The target is YoeB, a putative bacterial mRNA interferase: MYEIEFSKEAVKHVLLMRKSSPQLFKKLEKLLDELREHPYTGTGHPEQLRYLEGVWSRQLDKKNRIRYMVNETTVIVFIISAWGHYDDK

The starting binder is a nanobody: DVQLVESGGGLVQAGGSLGLSCAASGTLGPILIMGWYRQAPGKQREMVATSFARWGTAYADSAKGRFTISRDNAKNTVYLQMNSLKPEDTAVYYCNYIPLAAPDDDDTYWGQGTQVTVSS

Computed backbone of the complex, before any changes:
């Protein structure tokens, strides 16, 4: 089982999502539980990003993604961001 | 209502260690966050470490590798083990709590803070 670490930005994104979109937050909870067990497979179409070495992405919905890295030596999934477009509007 | 009480602060020489604790009491719901912030004189309060629900943790860059957050859910207590302390770590350290189910704007609870002073 992997431990999850969050960036400071990811903490802010999660807190905003909790307040603004409870349905999206429930999807995030499911994705986080999956990342603890199987970081490379599951919901949200896991994919490795082309321009960022070692960075993975999963969709939360059409507008929002979670981006993360997996360290197999330390058994840590590091959450870089959980983007929401609500900050730009 | 919820009350947070920090303890463990004090004076320590650079390179030393301190362990902080924060006990939460009152009517707590499921926990989204229990964590530690700090505020040095003349600066804004900043996140140091956060324990996030059942999933994991977050650390400020300045704390990573030196500080460890942990939580005892049975006691509703969060801990911060601080190693390799530097004078720049001198601040008042605040515990916070955020409930999981909190639709309202003002859902962050804060402790009164504990002073940490690191001498050179």
């Amino acid at each position: 089982m992997y431990e999850i670490e969050f960036s400071k930005e990811a903490v802010k994104h999660v807190l905003l999502m909790r307040k603004s979109s409870p349905q999206l937050f429930k999807k995030l909870e499911k994705l986080l539980d999956e990342l603890r067990e199987h970081p490379y497979t599951g919901t949200g179409h896991p994919e490795q990003l082309r321009y960022l070495e070692g960075v993975w992405s999963r969709q939360l919905d059409k507008k929002n993604r979670i981006r993360y890295m997996v360290n197999e030596t330390t058994v840590i999934v590091f959450i870089i961001s959980a983007w929401g477009h609500y900050d730009d509007k | 209502d919820v009350q947070l009480v920090e303890s463990g602060g004090g004076l320590v020489q650079a390179g030393g260690s301190l362990g902080l604790s924060c006990a939460a009491s009152g009517t707590l719901g499921p926990i989204l966050i229990m964590g530690w912030y700090r505020q040095a004189p003349g600066k804004q309060r900043e996140m140091v470490a956060t324990s996030f629900a059942r999933w994991g943790t977050a650390y400020a860059d300045s704390a990573k590798g030196r500080f460890t957050i942990s939580r005892d859910n049975a006691k509703n207590t969060v801990y911060l083990q601080m190693n390799s302390l530097k004078p720049e770590d001198t601040a008042v350290y605040y515990c916070n709590y955020i409930p999981l189910a909190a639709p309202d704007d003002d859902d962050t609870y804060w402790g009164q803070g504990t002073q940490v002073t690191v001498s050179s």

The site on YoeB combines a helical surface (Val11, Val14, Leu15, Arg18, Lys19, Phe25, Glu29, Leu32, Asp33 and Arg36) with strand residues Glu3 to Phe6 and Phe78. Numbering runs sequentially along each chain, without an antibody scheme. Every structure and binding outcome here comes from computer prediction, not from measurement. The starting nanobody serves as the first lead, and each round modifies the current lead and is compared with it.

The first replacement is Leu32 to Glu in the binder's CDR1, where the leucine packs against target Arg18. Predicted affinity falls. The glutamate finds no lasting partner, and binder Leu100 loses its backbone hydrogen bond to Arg18. An acid near an arginine sounds attractive, but this position seems better suited to nonpolar packing along the arginine's side chain.

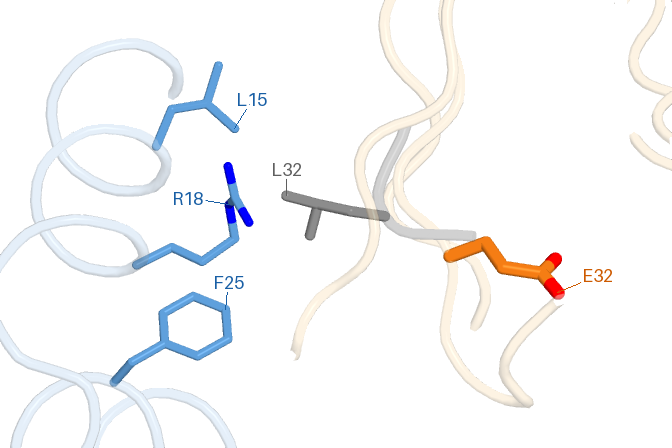
Binder Leu32 to Glu near target Leu15, Arg18 and Phe25, with the old side chain gray, the new one orange and target residues blue. In every panel, a dashed line is a polar contact in that particular model; the discussion ignores those that don't recur across predictions.

Round 2 changes Arg54 to Ala in CDR2. The arginine forms salt bridges with target Glu29 and Asp33 and a backbone hydrogen bond to target Arg36. This is computed to be unfavorable. Alanine keeps the backbone bond but cannot pair with either acid, which probably explains the loss.

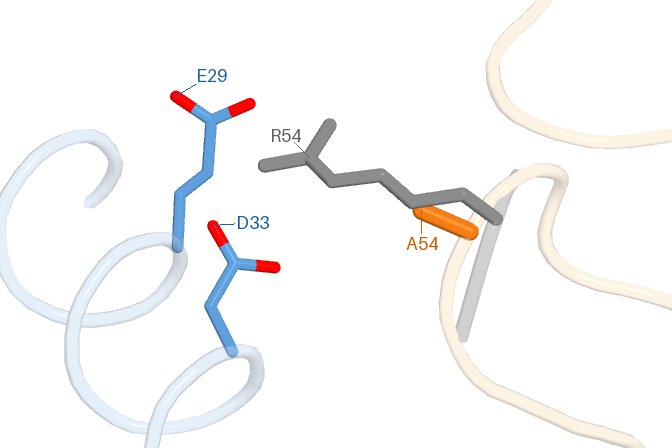
Binder Arg54 to Ala, with target Glu29 and Asp33.

Next comes Ala102 to Glu, at a CDR3 position that only grazes target Arg18. Predicted affinity holds steady. The glutamate stays just as peripheral and forms no salt bridge, so the alanine is kept.

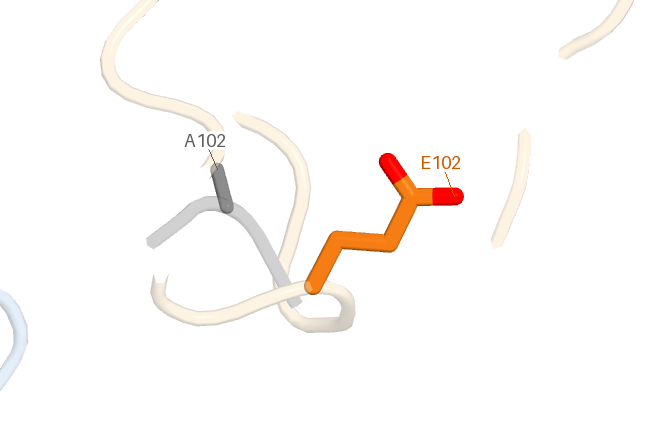
Binder Ala102 to Glu, with the old binder laid onto the new pose and no target residue close enough to draw.

Round 4 tries Asp104 to Ser, where the CDR3 aspartate has no regular contact with YoeB. The variant is a comparable predicted binder and is not adopted. Serine makes no stable contact either, and although binder Arg54 loses its backbone bond to target Arg36, there is no evident cost.

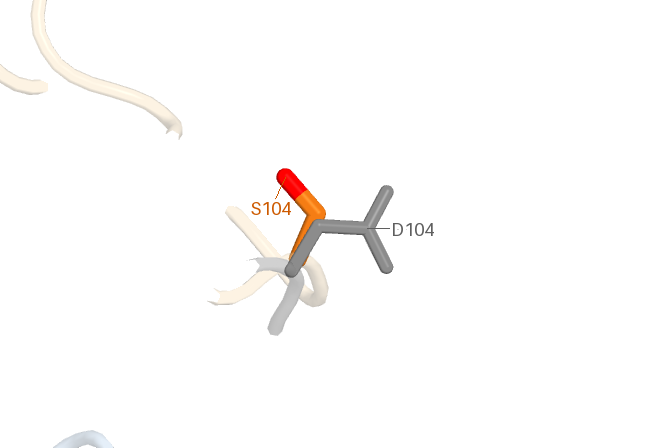
Binder Asp104 to Ser, with no target residue close enough to draw.

In CDR2, Phe52 rests against target Phe6, Val11 and Val14, and round 5 changes Phe52 to Ile. Predicted affinity rises, making this the current lead. Isoleucine packs only on Phe6, while binder Arg54 loses its bond to target Arg36 and binder Asp107 its salt bridge to target Arg18. The contacts do not explain the gain, though a smaller hydrophobic group may sit more comfortably here.

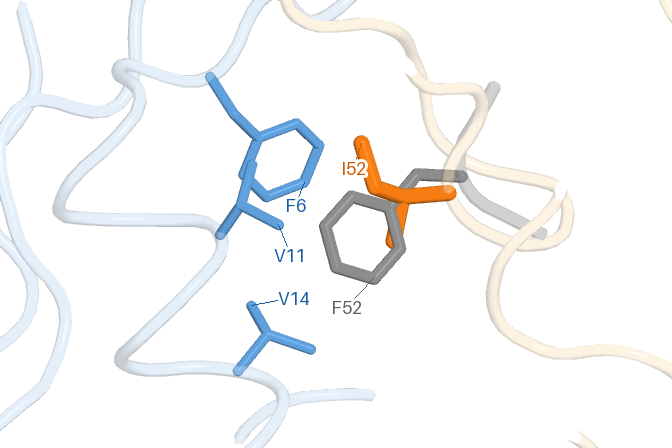
Binder Phe52 to Ile, with target Phe6, Val11 and Val14.

Round 6 makes the replacement Thr108 to Glu, at a CDR3 residue with no persistent target contact. The computed effect is neutral, and the threonine stays. Glutamate also remains off the interface. Target Arg18 gains a backbone hydrogen bond from binder Ala101 and regains its salt bridge with binder Asp107, without apparent benefit.

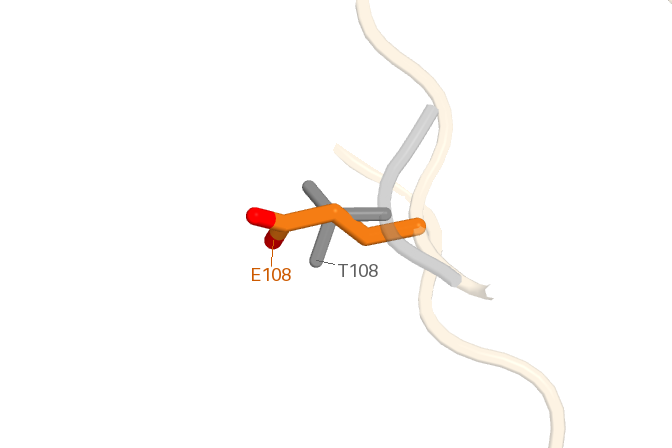
Binder Thr108 to Glu, with no target residue close enough to draw.

Round 7 combines Ile33 to Ala, Ala102 to Pro and Asp106 to Asn. Ile33, in CDR1, packs on target Leu15, while Ala102 brushes target Arg18 and Asp106 has no stable partner. Predicted affinity is essentially unchanged, so none is retained. Ala33 now only skims Leu15, and the other two positions stay marginal. Binder Trp55 gains packing on target Phe25 and binder Arg54 pairs with target Glu29, which might offset the lost packing.

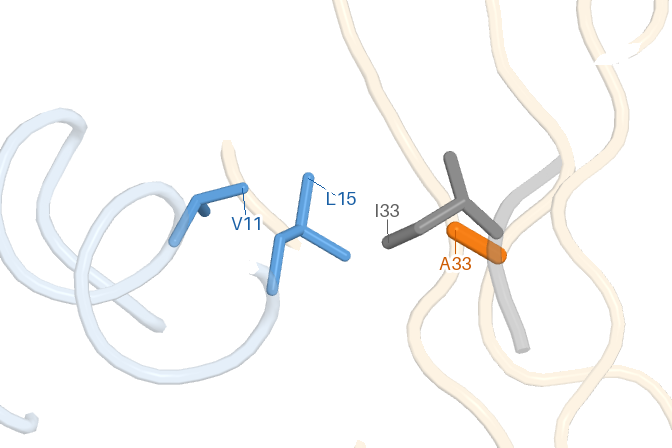
Binder Ile33 to Ala, with target Val11 and Leu15.

Round 8 tests Ala102 to Thr, again at the fringe of target Arg18. This is computed to be neutral and is left behind. Threonine makes the same glancing contact, and elsewhere binder Arg54 pairs with target Glu29. Having accepted glutamate, proline and threonine, position 102 seems to ask little of its side chain.

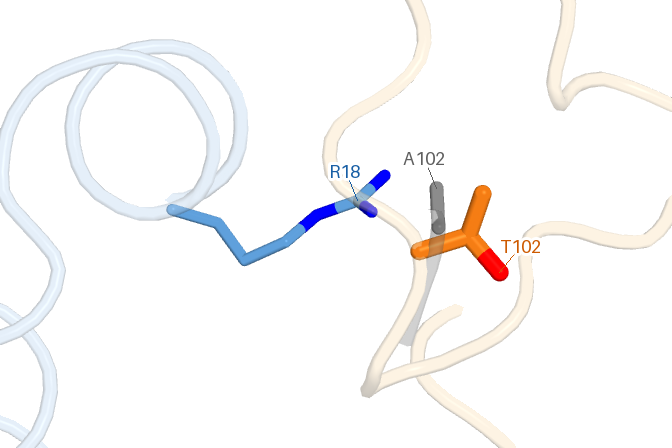
Binder Ala102 to Thr, with target Arg18.

Round 9 brings together Arg54 to Lys, Gly56 to Asp and Asp106 to Ser. In the current lead, Arg54 pairs with target Asp33, Gly56 lies lightly against target Ile4 and Phe6, and Asp106 has no settled contact. Predicted affinity falls sharply. The model cannot place this variant reliably, so its contacts are unknown. Lysine may imitate arginine's hydrogen bonding poorly, or aspartate may crowd the target strand, but the replacements cannot be judged separately.

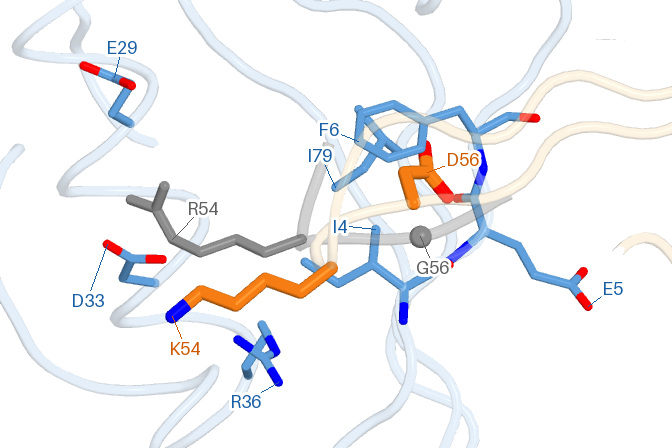
Binder Arg54 to Lys and Gly56 to Asp, laid onto the earlier design's pose near target Ile4, Phe6, Glu29 and Asp33.

The replacements in round 10 are Thr57 to Phe, Ile98 to Glu and Ala102 to Pro. Thr57, in CDR2, forms backbone-to-backbone hydrogen bonds with target Ile4 and Phe6. In CDR3, Ile98 packs on target Leu15 and Ala102 grazes target Arg18. The result is a similar predicted binder, and the current lead stands. Phe57 preserves the backbone bonds, Pro102 stays peripheral, and Glu98 has only faint contact with target Leu15 and Lys19. Salt bridges from binder Arg54 to target Glu29 and binder Asp107 to target Arg18 may compensate for the looser packing.

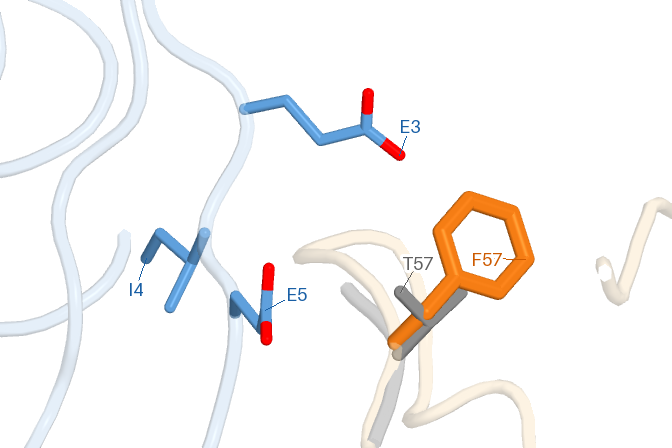
Binder Thr57 to Phe, with target Glu3, Ile4 and Glu5.

Round 11 takes Thr57 to Phe alone, at the residue bonded to the backbone of target Ile4 and Phe6. Predicted affinity stays level, and the replacement is dropped. Both backbone links survive, and binder Arg54 again reaches target Glu29. Pairing along a strand edge uses main-chain atoms, which likely explains why such different side chains can serve.

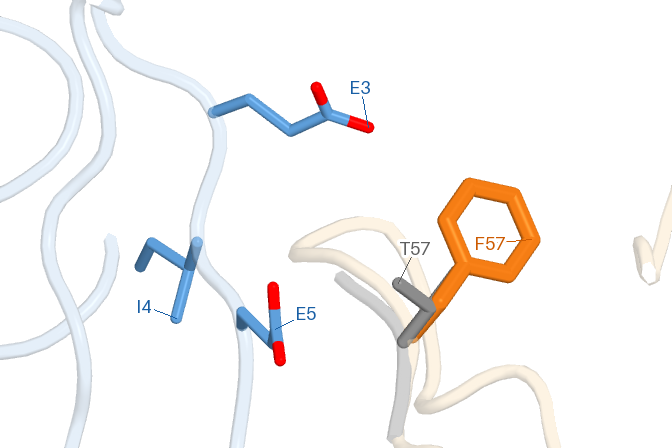
Binder Thr57 to Phe as a single replacement, beside target Glu3, Ile4 and Glu5.

Round 12 introduces Ile52 to Thr, Arg54 to Tyr and Ile98 to Val, whose original residues contact target Phe6, Asp33 and Leu15 respectively. The combination is computed to be strongly unfavorable. No dependable binding arrangement emerges. Tyrosine removes the positive charge facing the target's acids, and threonine puts a hydroxyl into a hydrophobic contact, so either or both could be responsible.

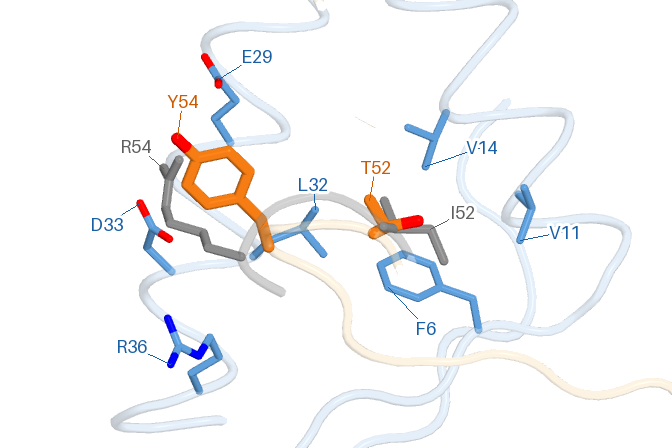
Binder Arg54 to Tyr and Ile52 to Thr, laid onto the earlier design's pose near target Phe6, Val11, Glu29 and Asp33.

Round 13 changes Trp55 to Ala. This CDR2 tryptophan packs against target Phe6, Glu29 and Leu32 and hydrogen-bonds to target Asp33. The variant is a much poorer predicted binder. Alanine still touches Phe6, and both it and binder Arg54 make backbone bonds to target Arg36, but the other contacts vanish. The indole's broad surface and hydrogen-bond donor appear to anchor the loop in a way a methyl group cannot.

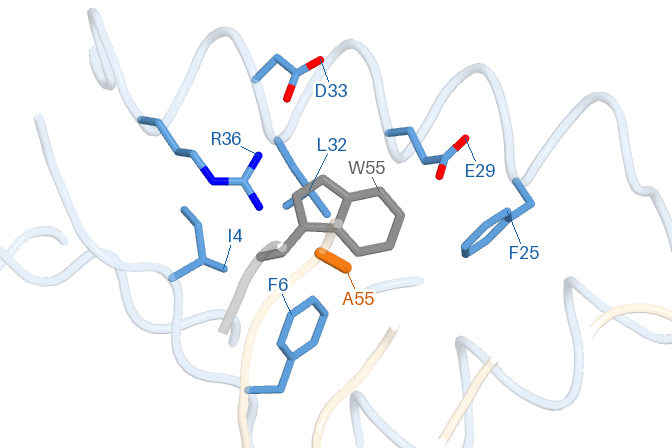
Binder Trp55 to Ala, with target Phe6, Glu29, Leu32 and Asp33 among the surrounding residues.

Round 14 groups Ile98 to Val, Ala101 to Glu and Asp106 to Asn, all in CDR3. Ile98 rests on target Leu15, Ala101 skirts target Arg18, and Asp106 lacks a consistent partner. Predicted affinity shows no real change, and the current lead is kept. Val98 packs on both Leu15 and Arg18, Glu101 stays marginal, and Asn106 remains unengaged. Valine's tolerance here suggests it was not the main problem in round 12.

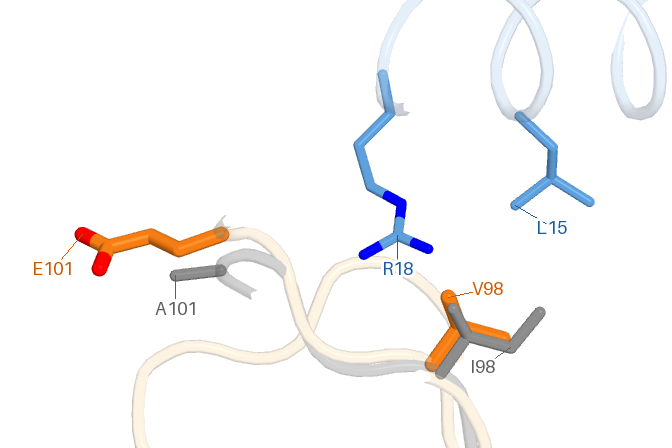
Binder Ile98 to Val and Ala101 to Glu, with target Leu15 and Arg18.

Round 15 applies Thr57 to Ala, Ile98 to Met and Leu100 to Pro. Thr57 pairs with the target strand at Ile4 and Phe6, Ile98 packs on target Leu15, and Leu100 packs on target Phe25. Predicted affinity falls. Ala57 keeps the strand pairing, and Met98 keeps Leu15 while adding a backbone bond to target Arg18. Pro100, however, leaves Phe25 and only brushes Arg18. That lost packing, perhaps with a stiffer loop, is a plausible cause, although the proline is not tested alone.

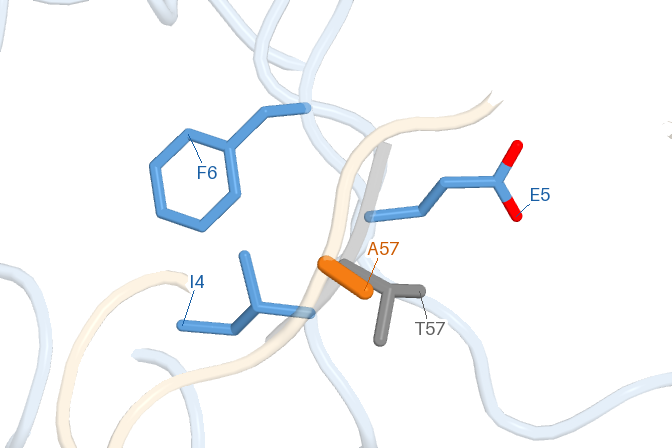
Binder Thr57 to Ala, with target Ile4, Glu5 and Phe6.

Round 16 joins Ile33 to Met, Tyr59 to Val and Pro103 to Ser. Ile33 packs on target Leu15, while Tyr59 in CDR2 and Pro103 in CDR3 have no sustained target contact. This variant is a better predicted binder and becomes the current lead. Met33 spreads across target Val11, Val14 and Leu15, Val59 lightly meets target Phe6, and Ser103 makes a backbone hydrogen bond to target Lys19. Binder Met47 also packs on target Val11, and binder Arg54 and Trp55 gain backbone bonds to target Arg36 and Ile4 respectively. Methionine's reach and a more flexible CDR3 may both help, but no single replacement can take the credit.

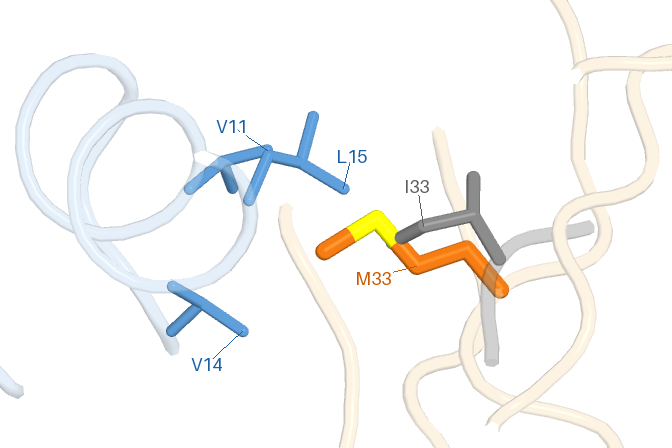
Binder Ile33 to Met, with target Val11, Val14 and Leu15.

The best design overall carries Phe52 to Ile, Ile33 to Met, Tyr59 to Val and Pro103 to Ser. It is a far better predicted binder than the start, with a confidently modelled interface.

Its sequence is: DVQLVESGGGLVQAGGSLGLSCAASGTLGPILMMGWYRQAPGKQREMVATSIARWGTAVADSAKGRFTISRDNAKNTVYLQMNSLKPEDTAVYYCNYIPLAASDDDDTYWGQGTQVTVSS

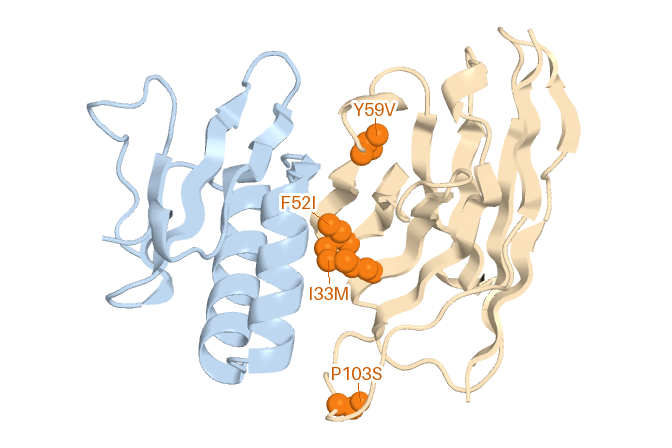
The whole final complex, with the target pale blue, the binder pale orange and side chains that differ from the start shown as orange spheres.

Against this face of YoeB, the predictions favor a CDR2 anchored by Trp55, packed among target Phe6, Glu29 and Leu32, and by Arg54, facing target Glu29 and Asp33. Binder position 57 supplies backbone pairing with the target strand and accepts threonine or phenylalanine. At position 52, isoleucine is preferred to phenylalanine. Nonpolar side chains suit binder Leu32 against target Arg18 and, less certainly, Met33 over target Val11, Val14 and Leu15 and Leu100 on target Phe25. In the best design, CDR3 also meets target Arg18 and Lys19 through backbone hydrogen bonds and salt bridges from Asp107.

The predictions argue against shrinking Trp55, replacing Arg54 or putting an acid at binder position 32, and they suggest caution with aspartate at 56 or proline at 100. Adding acids at binder positions 101, 102 or 108 brings no computed gain, despite the basic residues on this side of the target.